Editing a minibinder against a C-type lectin domain-containing protein

The target is a C-type lectin domain-containing protein from Protacanthopterygii.

Target sequence: MYFLLVLPAPDQLTVDSVDTTSAAVSWSQPPGLDQTQHQYQISYHCPGTEPHITTTSSPSITLSDLKPATEYSVTVCTVLENGKQSQLVSTTFTTILPAPDQLTVDSVDTTSAAVSWNQPPGLDQTQHHYQISYRCSGTEPHIATTSSHSITLSDLQPATQYSVTVCTVLENGKQSQLVSTTFTTRSCPEGWRRFGCSCYYLSTERKSWEESRQDCLERGADLVIINSEEEQTFINGFKSVSYVWIGLTDSVTEGTWKWVDGTPLTTPR

Starting binder: MKMEAFLYPGSSILSAKTKDGKYVYLKLPSTDKDGKPIYKIYEGDDDEAKEEIKKFKEKNKARFIAIMKAR

All structures and outcomes here are computed, and none was measured in an experiment.

1. The starting binder has no reliably modelled position on the target. What does P9→M/R63→E/I65→P do to it? Result: predicted affinity increases, and this variant becomes the best design so far. Binder M9 settles against target I235, F238, V241 and V244, while binder E63 and P65 both meet target R206. All three form backbone hydrogen bonds, and their individual contributions cannot be separated.

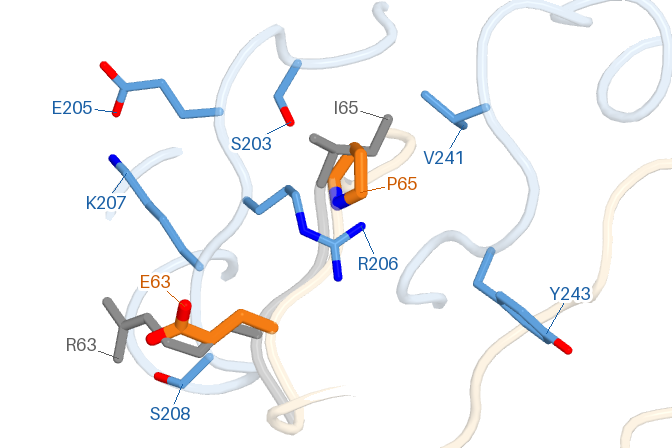
I65→P and R63→E near target R206, K207 and V241, with old side chains gray, new ones orange and target residues blue. Here and below, any dashes link polar atoms that lie close in one sampled model; the description keeps to bonds found in a majority of the models.

2. Binder P65 rests on target R206 and V241, and strand residue A70 on target W192 and C199. How does P65→R/A70→F fare? Result: predicted affinity holds steady, and the edits are not kept. Both larger side chains reach more of the target, but the backbone bonds to target W245 and C199 persist and may matter more.

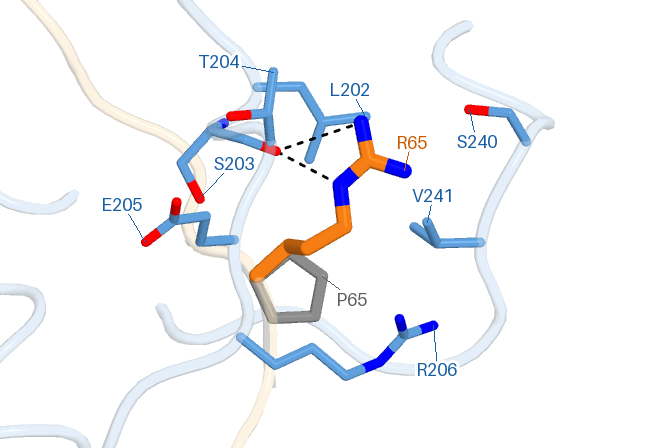
P65→R beside target L202, S203, R206 and V241.

3. Binder K2 touches target S251, and strand residue L7 pairs its backbone with target V244. What follows from K2→R/L7→V? Result: the pair is predicted to be harmless, though it is not adopted. Binder R2 has no lasting partner and V7 only grazes the target, suggesting some slack here.

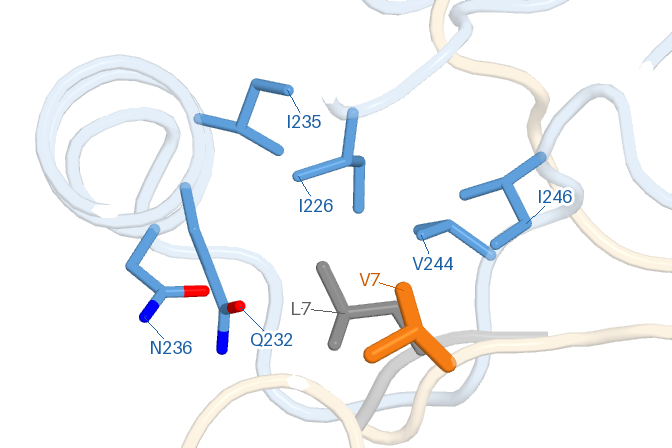
L7→V near target I226, V244 and I246.

4. Binder S12 and I38 only brush the target, whereas strand residue K69 forms a salt bridge with target E231. Does S12→G/I38→V/K69→R matter? Result: the modelled interface is about as good as before, so the best design so far stands. Arginine retains the positive charge and the salt bridge, which probably makes it an even trade.

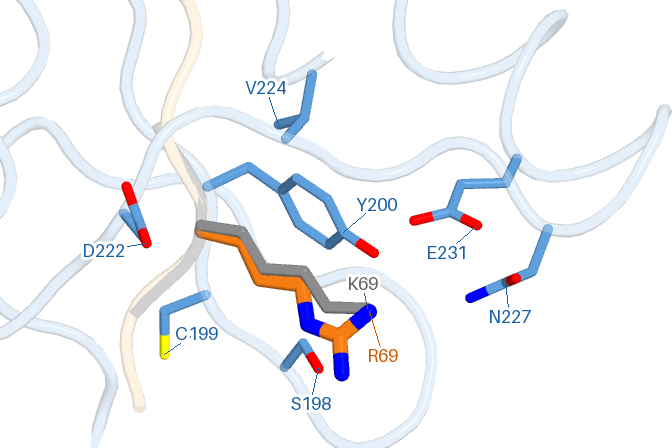
K69→R with target S198, Y200 and E231.

5. Binder Y8 lies against target S242 and Y243, and loop residue A66 bonds through its backbone to target S203. What about Y8→R/A66→P? Result: predicted affinity is essentially unchanged, and neither edit stays. Binder R8 still meets target Y243, and P66 keeps a backbone bond to target S203, apparently preserving what is needed.

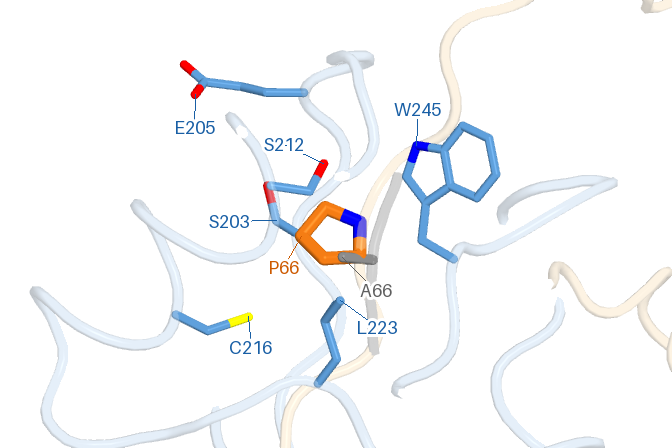
A66→P near target S203, S212 and C216.

6. Binder M9 occupies the largely hydrophobic patch around target I235, F238 and V244, while A66 holds target S203. How does M9→F/A66→G compare? Result: the edits are predicted to be neutral and are set aside. Binder F9 shifts to target N236, F238, K239 and S240, perhaps offsetting the contacts it loses. Glycine preserves the bonds to target S203.

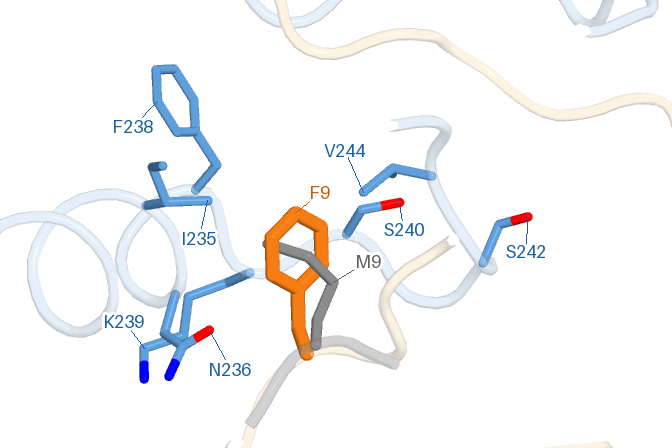
M9→F among target N236, F238, K239 and S240.

7. Binder Y8 contacts target S242 and Y243, P37 skims the surface, and terminal R71 pairs its backbone with target G220. What comes of Y8→Q/P37→G/R71→V? Result: predicted binding is much the same, and the variant is dropped. Binder Q8 still reaches target Y243 and V71 keeps the backbone bond, so the original side chains seem dispensable.

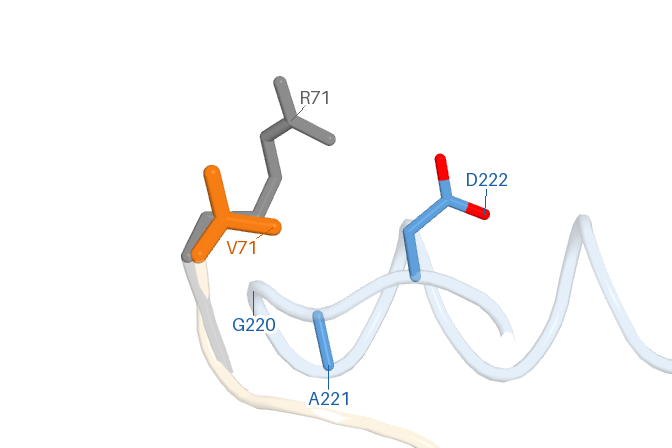
R71→V beside target G220, A221 and D222.

8. Binder loop residue E4 leans on target W209 and W245, close to the like charge of target E210, and Y8 touches target S242 and Y243. What does E4→Y/Y8→D bring? Result: the modelled interface improves, making this the best design so far. Binder Y4 lies against both tryptophans and hydrogen-bonds to target E210, plausibly replacing repulsion with attraction. Binder D8 still meets target Y243 and may also contribute.

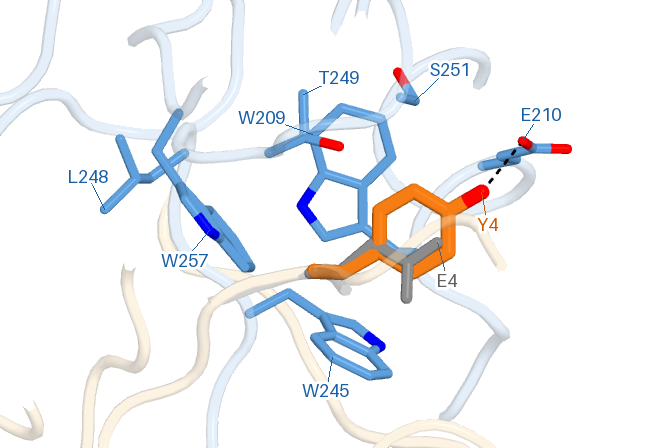
E4→Y with target W209, E210, W245 and T249.

9. Binder M9 covers its hydrophobic patch, helix residue F56 touches target W257, and A66 bonds to target S203. How does M9→L/F56→H/A66→S perform? Result: predicted affinity decreases, and the edits are discarded. Binder L9 retains only target F238 and V244 and loses its backbone bond to target S242, while H56 has no steady partner. Thinner hydrophobic contact is a likely cause.

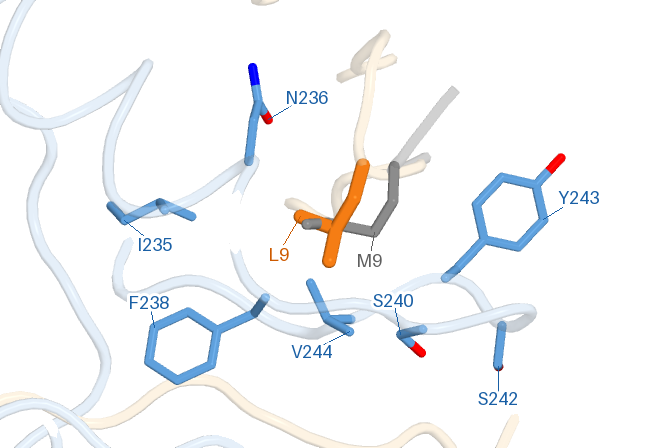
M9→L near target I235, F238, S242 and V244.

10. On the binder's first strand, L7 nestles against target I226, V244 and I246, and D8 against target Y243. What is the effect of L7→H/D8→T? Result: the pair is predicted to impair binding and is rejected. Binder T8 keeps the same partner, but H7 turns toward target Q232 and N236. Its new hydrogen bond may not repay the lost nonpolar contact, although valine was tolerated with little contact of its own.

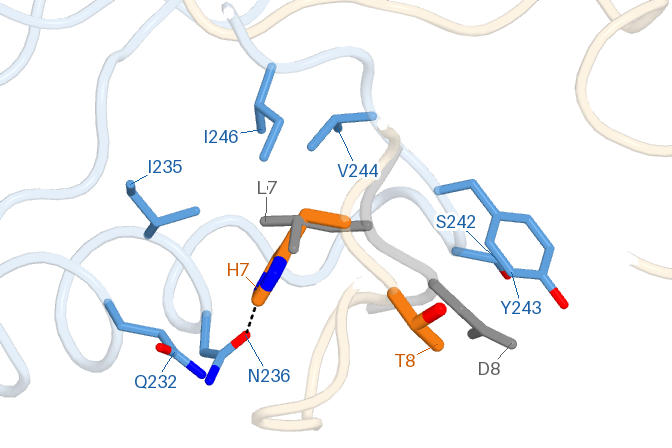
L7→H and D8→T near target Q232, N236, Y243 and V244.

11. Binder loop residue F64 lies across target Y243, V244 and W245, and A66 adjoins target S203. What happens with F64→G/A66→F? Result: predicted affinity is lower, so the best design so far is unchanged. Glycine gives up all three of those contacts and probably loosens the loop. Binder F66 touches many new neighbours, including target S212, C216 and L223, but may crowd them.

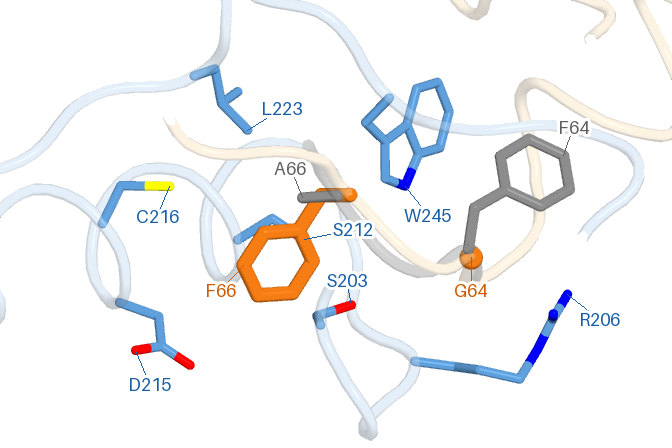
A66→F and F64→G among target S203, S212, C216 and W245.

12. Binder loop residue A5 fits against target I246 and L248, bonding to both backbones, while A62 is at the fringe of the interface. How does A5→Q/A62→E turn out? Result: the modelled interface deteriorates sharply, and the variant is abandoned. Binder Q5 loses both bonds, and binder residues 1 to 3 lose contacts too, while E62 remains peripheral. Glutamine is probably too large for this close backbone approach.

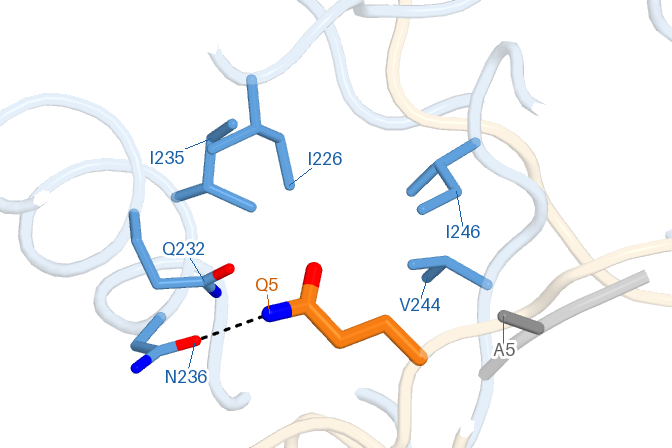
A5→Q near target V244 and I246, with the old binder laid onto the new pose.

13. Binder Y4 engages target W209, E210 and W245, and P65 sits on target L202, R206 and V241. What if Y4→E/P65→I restores both starting residues? Result: predicted affinity decreases steeply, and both edits are rejected. Binder E4 loses the hydrogen bond to target E210 and returns a negative charge to that area. Binder I65 gains contacts, and arginine was tolerated there, so suspicion falls mainly on position 4.

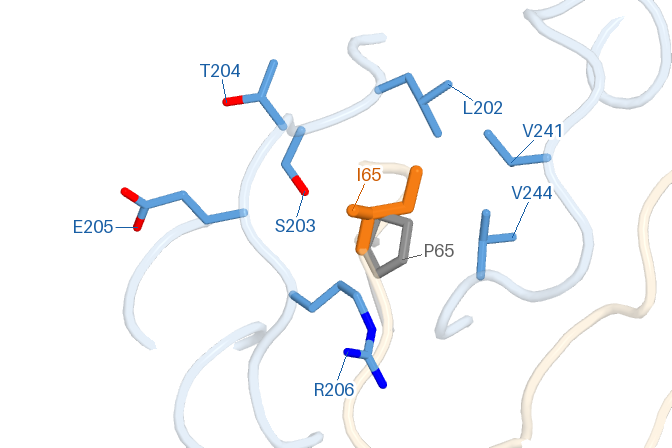
P65→I beside target L202, R206, V241 and V244.

14. Binder S11 and strand residue I38 have no steady partners, and strand residue K17 only grazes target G255 and W257. What does S11→T/K17→M/I38→V change? Result: the edits are predicted to be helpful and join the best design so far. Binder M17 meets target W245, V38 meets target T267, and binder K19 gains a salt bridge to target E210. Methionine suits an aromatic neighbour, but no edit can be singled out.

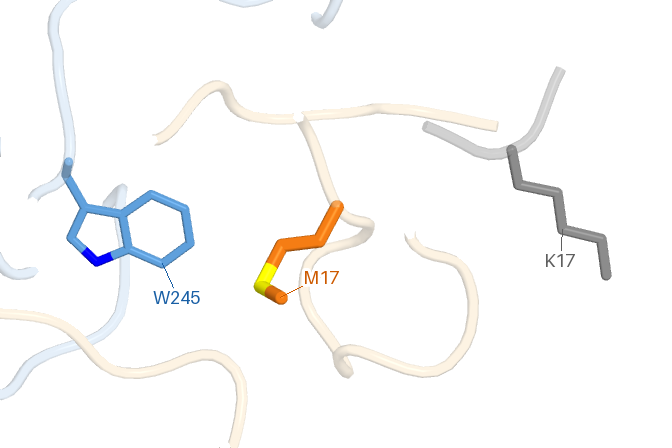
K17→M by target W245, with the old binder laid onto the new pose.

15. Binder D8 touches target Y243, and M9 spreads over target I235, F238, V244 and their neighbours. Where does D8→L/M9→N lead? Result: predicted affinity is far lower, and the variant is not kept. Binder L8 retains its partner, but N9 keeps only the backbone bond to target S242. A short polar side chain probably leaves the hydrophobic patch uncovered.

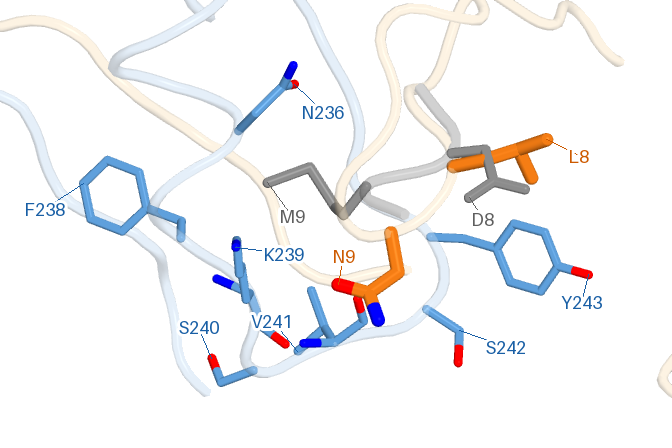
M9→N and D8→L near target F238, V241, S242 and Y243.

16. Binder strand residue P29 has no lasting contact, while F64 covers target Y243 to W245 and bonds to the backbone of target K207. How does P29→I/F64→P do? Result: predicted affinity is higher, giving a new best design so far. Binder I29 reaches target P268, and binder L26 and I41 now meet target L265. Unlike glycine, P64 keeps the contacts with target Y243 to W245; it also bonds to target W245 and may stiffen the loop.

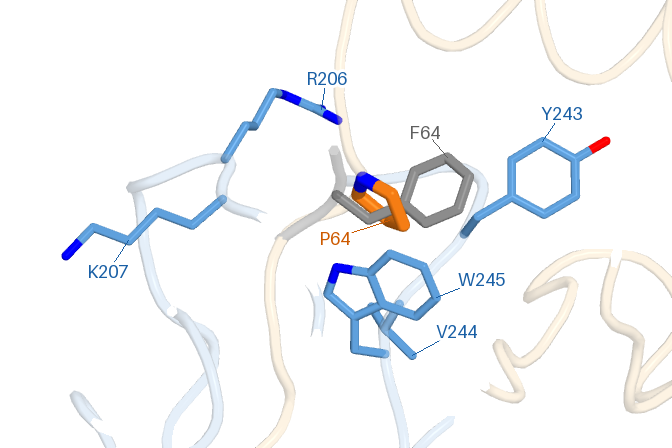
F64→P against target Y243, V244 and W245.

17. Binder strand residue F6 lies on target Y243 and W245, V38 on target T266 to P268, and F56 on target Y243. What does F6→D/V38→A/F56→Y yield? Result: the edits are predicted to be very harmful and are discarded. Binder A38 and Y56 keep their partners, but D6 loses target W245. Putting a charge beside these aromatic rings is the likeliest cause.

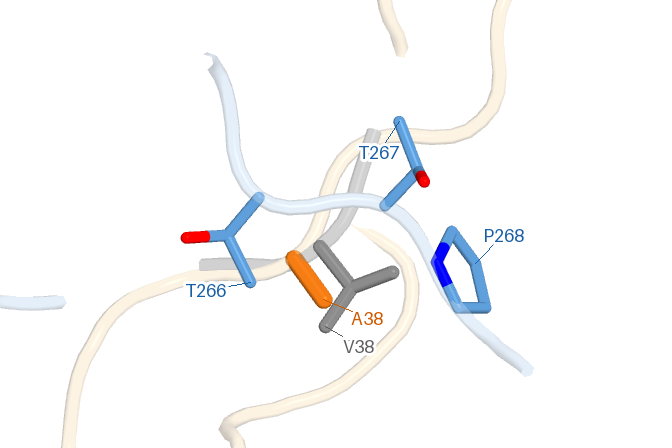
V38→A beside target T266, T267 and P268.

The overall best is variant 16, which carries the edits from variants 1, 8, 14 and 16. Its modelled interface is confident and far better than the start.

Final binder: MKMYAFLDMGTSILSAMTKDGKYVYLKLISTDKDGKPVYKIYEGDDDEAKEEIKKFKEKNKAEPPAIMKAR

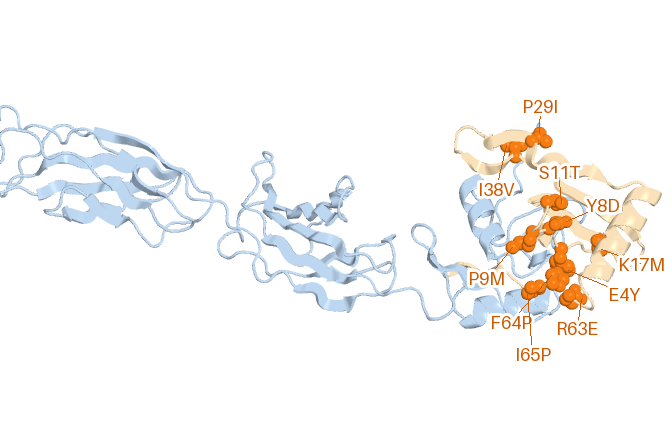
The final complex, with the target pale blue, the binder pale orange and side chains that differ from the start as orange spheres.

The predictions favor a binder that grips the target's Y243 to W245 strand and its surroundings with two segments, binder residues 1 to 9 and 63 to 71, both rich in backbone hydrogen bonds. In the first, they favor tyrosine at 4 beside target W209 and E210, a small residue at 5, an aromatic at 6, a nonpolar residue at 7, and methionine or perhaps phenylalanine at 9 against target F238. In the second, they favor prolines at 64 and 65, alanine, glycine or proline at 66, and a positive charge at 69 facing target E231. Nonpolar residues at 29 and 38 add contact around target P268.

Because edits came in groups, these assignments are inferences. With that caveat, the predictions argue against acidic residues at 4 or 6, bulk at 5 or 66, polar side chains at 7 or 9, and glycine at 64. Extra contacts alone do not reliably raise predicted affinity.